# Design review: a minibinder against a PqqD family protein

The target was a PqqD family protein from Bacteroidia.

Target sequence: MDIETLYKLKSRFATLSIGSELILVPITANVAKMNELFTLNETGKFIWENIKENTTVLDLENSMIETFSVDNITAKRDIDLFLNKLATIFGQ

Starting binder: MSEEEAKKKVEEMSEEELKEEIEKLLKKLRKRDIFYHFVAKVPPAGGILDLLKNYAVSLYIALQ

Computed backbone of the complex, before any changes:
């Protein structure tokens, strides 16, 4: 899944913050589907919240490096894992 | 803990108590996965309190 596709996907979920994590509640036909929930840990929440209309992968990598004090290899790996997980669960 | 025991544990919790309990349970899961998926049964019109109760029950069961 690329970043533009993820940005568009965000409108299909309501969100609820609990501590440092984020609960995603799927919305279908303007009705929240509360029987199937997804949870993002601190890293996943950060990625989700920092993707905007024009965010590039590099922008996100740099933001993660700065925020979590990780190297670029780790940041890229975490972003790739996150995007691949979304693609597996939600399709493209 | 059984599902029935978990339901009794959350039955009288306030919204704030539920959020605190869920946060504690999620900390036990944070080191395992960047992204994880739970299925909980919540009535479509159950509201936020019922959502939190059902989520907490699901977490208790998942952490056994």
């Amino acid at each position: 899944m690329d970043i533009e596709t993820l940005y568009k996907l965000k409108s299909r979920f309501a969100t609820l913050s609990i501590g440092s994590e984020l609960i995603l509640v799927p919305i279908t036909a303007n009705v929240a589907k509360m029987n199937e929930l997804f949870t993002l840990n601190e890293t996943g929440k950060f990625i989700w919240e920092n993707i905007k209309e024009n965010t590039t992968v590099l922008d996100l990598e740099n933001s993660m490096i700065e925020t979590f004090s990780v190297d670029n290899i780790t940041a890229k790996r975490d972003i790739d894992l996150f995007l691949n997980k979304l693609a597996t669960i939600f399709g493209q | 803990m059984s599902e029935e025991e978990a339901k009794k544990k959350v039955e009288e919790m306030s919204e704030e108590e539920l959020k605190e309990e869920i946060e504690k349970l999620l900390k036990k899961l944070r080191k395992r996965d960047i992204f994880y998926h739970f299925v909980a049964k919540v009535p479509p019109a159950g509201g936020i309190l019922d959502l939190l109760k059902n989520y907490a029950v699901s977490l208790y069961i998942a952490l056994q």

All structures and outcomes here were predicted computationally, and none was tested by experiment.

## 1. H37D+A40S

Binder His37 and Ala40 lay in the strand, with no assignable contacts because the starting design had no reliable placement on the target. In this variant, predicted recognition of the target was poorer than at the start. Its placement was also uncertain, leaving the decline unexplained.

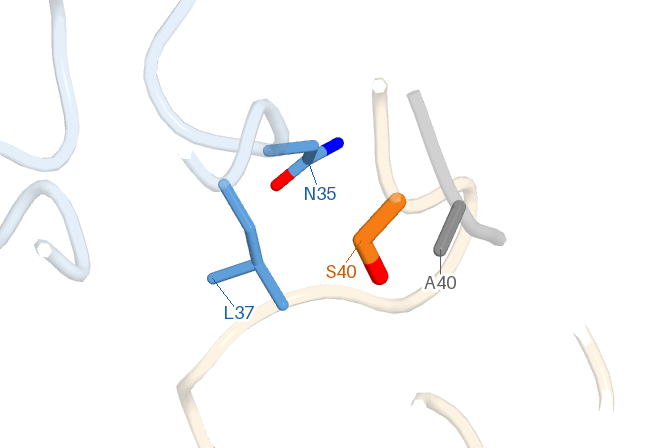
A40S beside target Asn35 and Leu37, with the old side chain gray, the new one orange and target residues blue. Throughout, dashed lines are the polar contacts of just the one model drawn; the text goes by what most predictions agree on, which may be fewer bonds.

## 2. I22Y+Y55T

Binder Ile22 in helix 2 and Tyr55 in helix 3 likewise had no dependable contacts. Introducing I22Y+Y55T lowered predicted affinity. No credible binding mode emerged to suggest why, and the starting design remained the current lead.

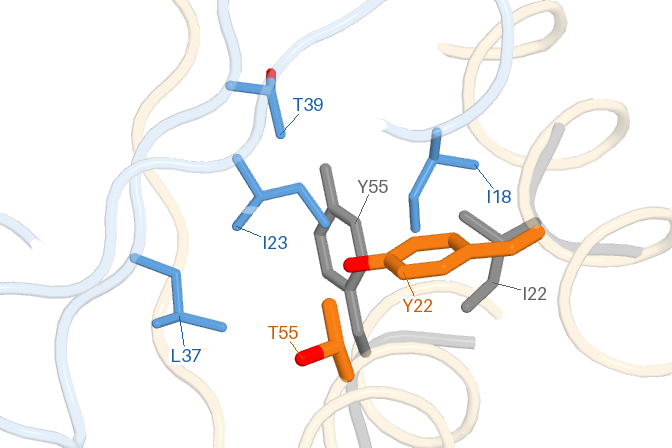
I22Y+Y55T with target Ile18, Ile23, Leu37 and Thr39.

## 3. F38Y+Y55L

These mutations replaced binder Phe38 in the strand and Tyr55, both without known partners. Predicted binding remained comparable, so neither was kept. The variant did, however, settle into a defined position: Leu55 packed against target Ile23, while Tyr38 grazed target Leu37 and Phe38.

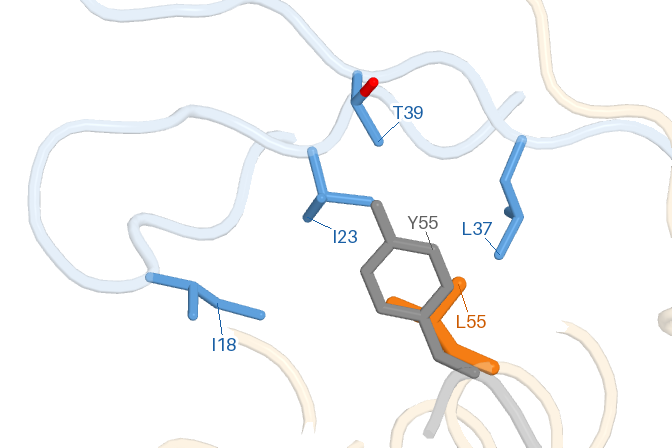
Y55L with target Ile18, Ile23, Leu37 and Thr39.

## 4. V39H

Binder Val39, in the strand, had no established contacts. In the V39H variant, predicted recognition was about equal to that of the current lead. The complex stayed unresolved, and the mutation was dropped.

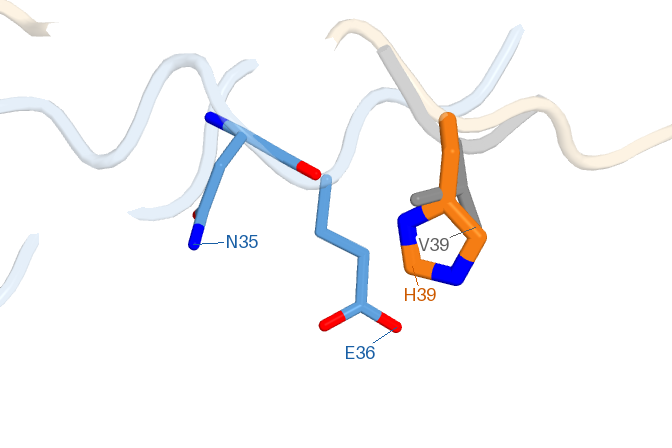
V39H with target Asn35 and Glu36.

## 5. F38I+Y55L

Phe38 and Tyr55 of the still unplaced binder were mutated again. Introducing F38I+Y55L raised predicted affinity, and this variant became the current lead. Ile38 formed a backbone hydrogen bond with target Leu37 and rested on target Thr39, while Leu55 met target Ile23 and Leu37. Only position 38 differed from variant 3, so isoleucine outperformed tyrosine there, perhaps because β-branched residues favor a strand conformation.

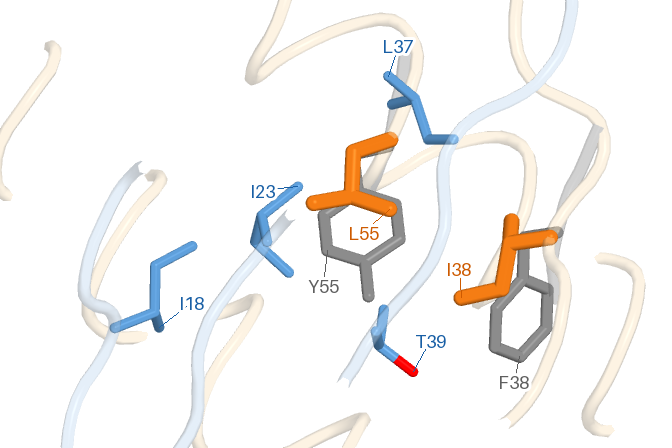
F38I+Y55L with target Ile18, Ile23, Leu37 and Thr39.

## 6. H37I+V39P

In the binder strand, His37 lay against target Glu36 and Phe38, and Val39 brushed target Asn35. Predicted binding after H37I+V39P improved, and both were kept. Ile37 retained the histidine's partners, and Pro39 lightly touched target Asn35 and Glu36. A nonpolar side chain may have suited target Phe38 better, though neither mutation was tested alone.

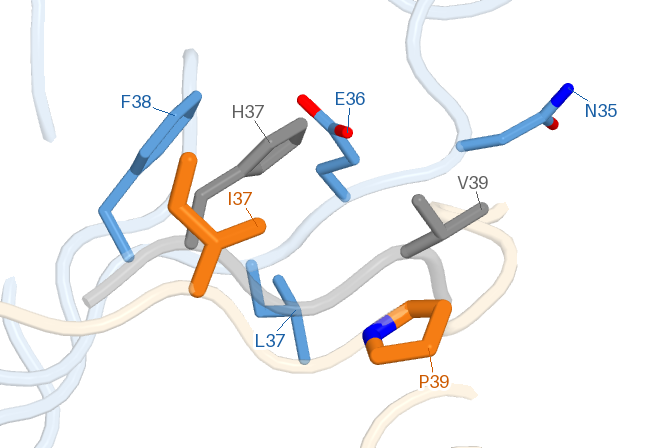
H37I+V39P with target Asn35, Glu36, Leu37 and Phe38.

## 7. I34K

Binder loop residue Ile34 shared a backbone hydrogen bond with target Asn41 and packed against it, Thr43, Gly44, Asp78, Leu81 and Phe82. In the I34K variant, predicted recognition was greatly improved, making it the current lead.

Lys34 had only a backbone hydrogen bond to target Asn41, but the binder shifted. Its Arg30 gained a salt bridge with target Glu21 and a hydrogen bond to target Ser20, and its Leu26 also met Glu21. The benefit probably came from this repositioning.

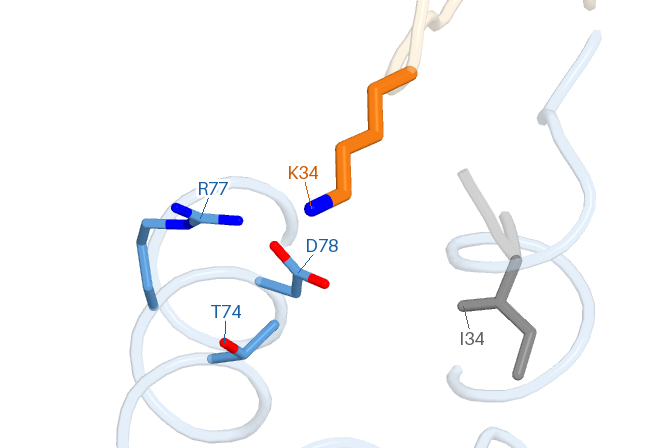
I34K with target Thr74, Arg77 and Asp78, the old binder laid onto the new pose.

## 8. L51P+L52M

In binder helix 3, Leu51 rested on target Leu37 and Leu52 just reached target Ile18. Introducing L51P+L52M sharply lowered predicted affinity, and the pair was discarded. The binder could no longer be placed reliably. Proline, which lacks the amide hydrogen a helix needs, plausibly distorted it, although methionine may have contributed.

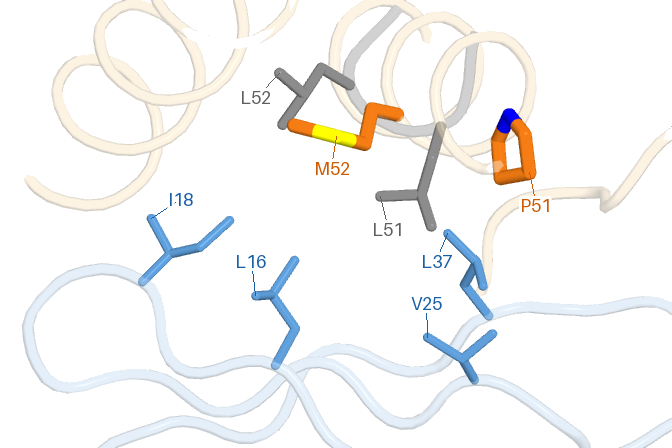
L51P+L52M with target Leu16, Ile18, Val25 and Leu37.

## 9. Y36H+I48M

Binder loop residue Tyr36 packed against target Glu21 and Asn41, hydrogen bonding to both, while Ile48 in helix 3 grazed target Leu16. Predicted binding after Y36H+I48M deteriorated greatly, so the current lead stood. His36 kept only the Asn41 packing, whereas Met48 made the same faint contact as before, pointing tentatively to position 36.

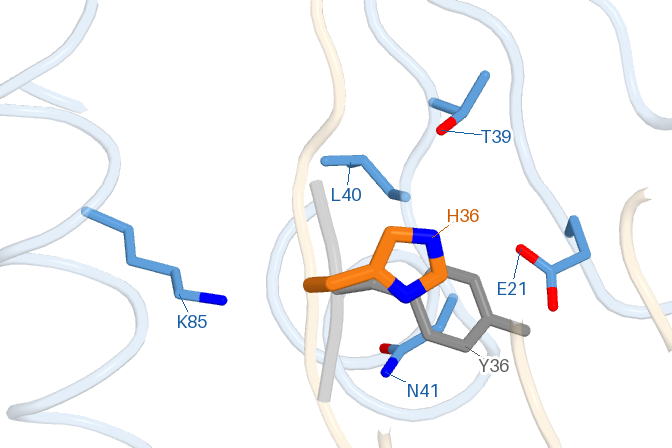
Y36H with target Glu21, Thr39, Leu40, Asn41 and Lys85.

## 10. A40Y

Binder Ala40 sat against target Leu37, their backbones hydrogen bonded. In the A40Y variant, predicted recognition was far poorer than in the current lead, which was retained. Tyr40 kept the backbone bond but leaned on target Thr39. Binder Arg30 lost its bond to target Ser20, and binder Phe35 left target Lys85, suggesting that accommodating the ring disturbed other contacts.

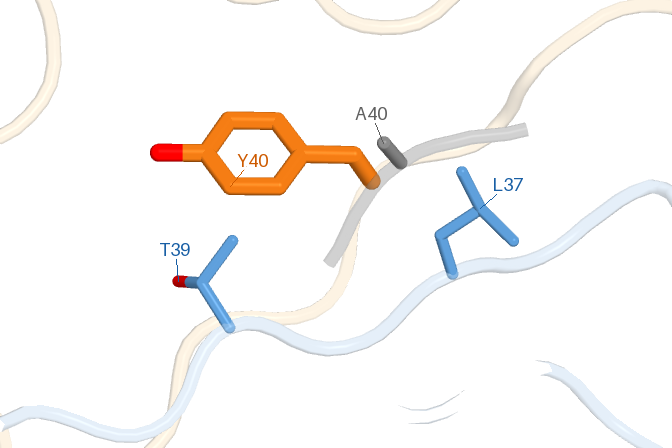
A40Y with target Leu37 and Thr39.

## 11. F35Y+K41F

Binder loop residue Phe35 nestled against target Leu81, Phe82 and Lys85, while strand residue Lys41 skimmed target Asn35 and Leu37. Introducing F35Y+K41F greatly lowered predicted affinity, and neither was kept. With no trustworthy placement remaining, contacts could not separate the effect of the added hydroxyl from that of replacing lysine.

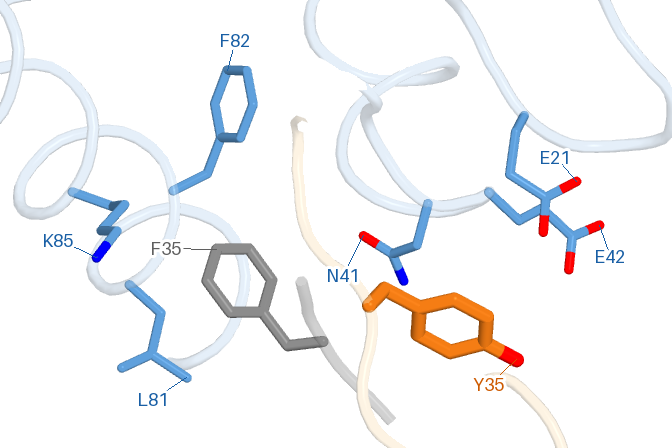
F35Y laid onto the earlier design's pose, with target Glu21, Asn41, Glu42, Leu81, Phe82 and Lys85.

## 12. F35V+V42A

Binder Phe35, on that same patch, was mutated alongside loop residue Val42, which contacted target Pro26, Asn35 and Glu36 and paired its backbone with Asn35. Predicted binding deteriorated severely, and the variant was set aside. It had no defined binding mode, possibly because both smaller side chains gave up packing at the ends of the strand.

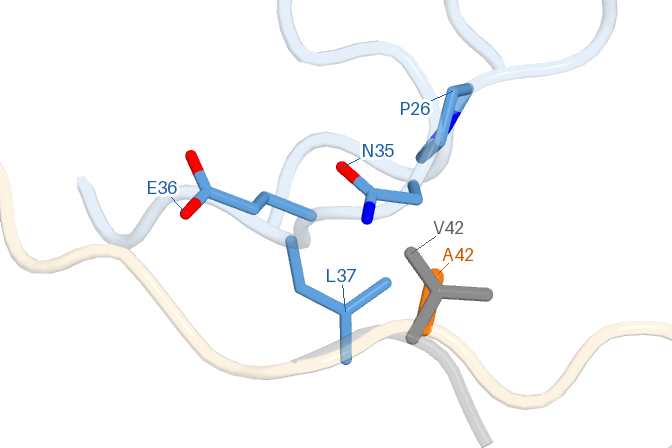
V42A with target Pro26, Asn35, Glu36 and Leu37.

## 13. L51I

Binder Leu51 packed against target Leu37 from helix 3. In the L51I variant, predicted recognition was improved over the current lead, and the mutation was carried forward. Ile51 touched target Val25 and Leu37 only lightly, so the contacts did not clearly explain the gain.

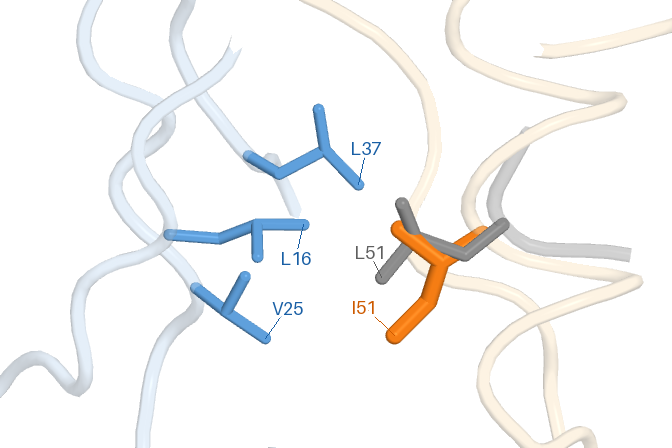
L51I with target Leu16, Val25 and Leu37.

## 14. F35D+A40Y

Binder Phe35 still lay on target Leu81, Phe82 and Lys85, and binder Ala40 on target Leu37. Introducing F35D+A40Y raised predicted affinity, and both joined the current lead.

Asp35 formed a salt bridge with target Lys85. Tyr40 kept its backbone bond, packed against target Phe38 and Thr39, and hydrogen bonded to the latter. Binder Tyr36 left target Glu21 and now lay against target Thr43, Asp78, Leu81 and Phe82. Since A40Y alone had fared badly, its value apparently depended on F35D, the intervening L51I, or both.

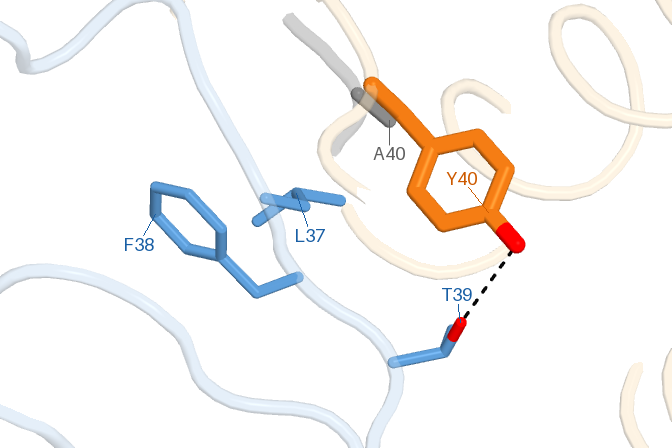
A40Y with target Leu37, Phe38 and Thr39.

## 15. I38F+Y40A

Binder Ile38 paired its backbone with target Thr39, while binder Tyr40 covered target Phe38 and Thr39. Predicted binding after these two reversions deteriorated greatly, and neither was adopted. Backbone pairing survived at both positions, but the tyrosine's side-chain contacts vanished and binder Ile37 lost target Phe90. Backbone bonds alone seemed insufficient, though either mutation could have been responsible.

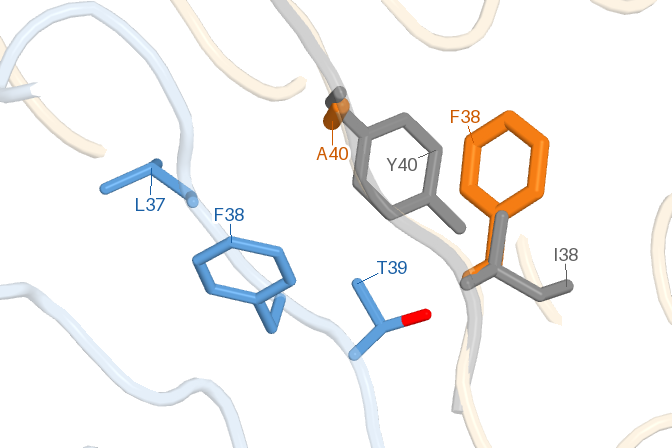
I38F+Y40A with target Leu37, Phe38 and Thr39.

## 16. D35K+L55F

Binder Asp35 formed the salt bridge to target Lys85, and binder Leu55 contacted target Ile23 and Thr39. In this variant, predicted recognition was far poorer, leaving the current lead unchanged. Lys35 merely brushed target Asn41, while Phe55 added target Leu37 to its partners. Reversing the charge that had paired with Lys85 was a likely cost, but crowding by the larger ring could not be excluded.

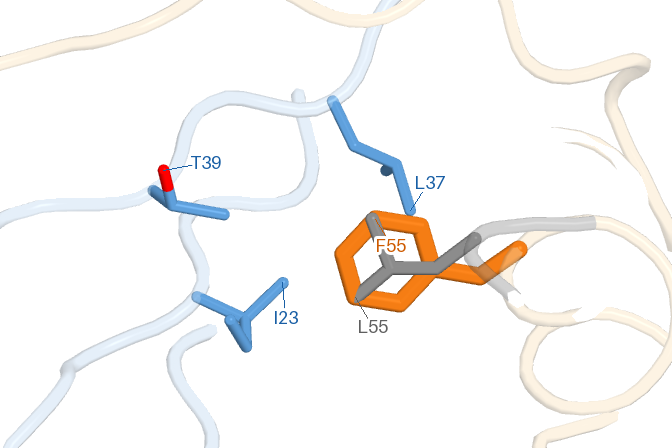
L55F with target Ile23, Leu37 and Thr39.

## 17. Y36R+K41F

Binder Tyr36 lay against target Thr43, Asp78, Leu81 and Phe82, hydrogen bonding to Asp78, while binder Lys41 scarcely reached target Asn35. Introducing Y36R+K41F lowered predicted affinity steeply, and the pair was rejected. Arg36 made a salt bridge with target Asp78 but lost Thr43 and Leu81, and Phe41 met target Glu36. The charge pair may not have repaid the lost aromatic packing, although K41F, also present in variant 11, remained suspect.

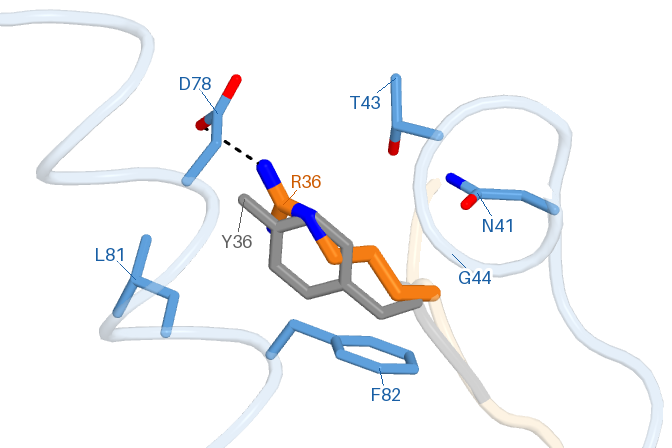
Y36R with target Asn41, Thr43, Gly44, Asp78, Leu81 and Phe82.

## The final design and what the predictions favored

Variant 14 was the best overall, with a confidently modelled interface and far better predicted binding than the start. It carried I34K+F35D+H37I+F38I+V39P+A40Y+L51I+Y55L.

Final sequence: MSEEEAKKKVEEMSEEELKEEIEKLLKKLRKRDKDYIIPYKVPPAGGILDILKNLAVSLYIALQ

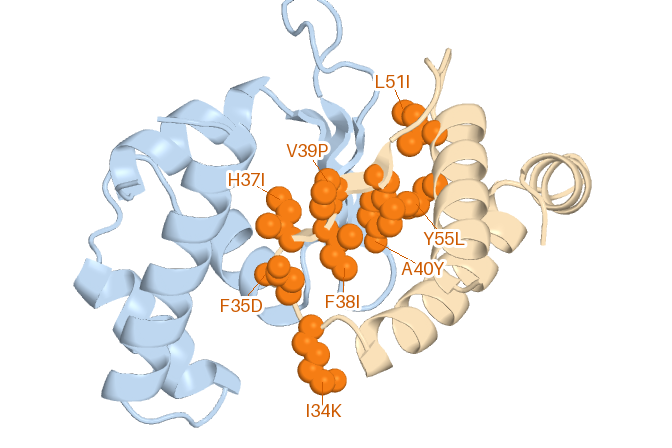
The final complex, with the target pale blue, the binder pale orange and side chains that differ from the start as orange spheres.

The predictions favored an extended binder segment whose positions 36, 38, 40 and 42 paired backbones with target Asn41, Thr39, Leu37 and Asn35, respectively. Along it, they favored a β-branched residue at 38 and a hydrophobic one at 37, facing target Phe38, Leu40, Ile89 and Phe90. Tyrosines at 36 and 40 combined packing with hydrogen bonds, though the latter was favored only alongside Asp35 and Ile51.

Around this segment, the preferred binder had lysine rather than isoleucine at 34 and complementary charges, with Arg30 against target Glu21 and Asp35 against target Lys85. Aliphatic residues at binder positions 51 and 55 covered target Ile23, Val25 and Leu37.

The predictions argued against proline in helix 3, positive charge at 35, replacing Tyr36, phenylalanine at 41 and shrinking Val42. Each of these binder mutations was tested only in a pair, so its individual cost remained uncertain.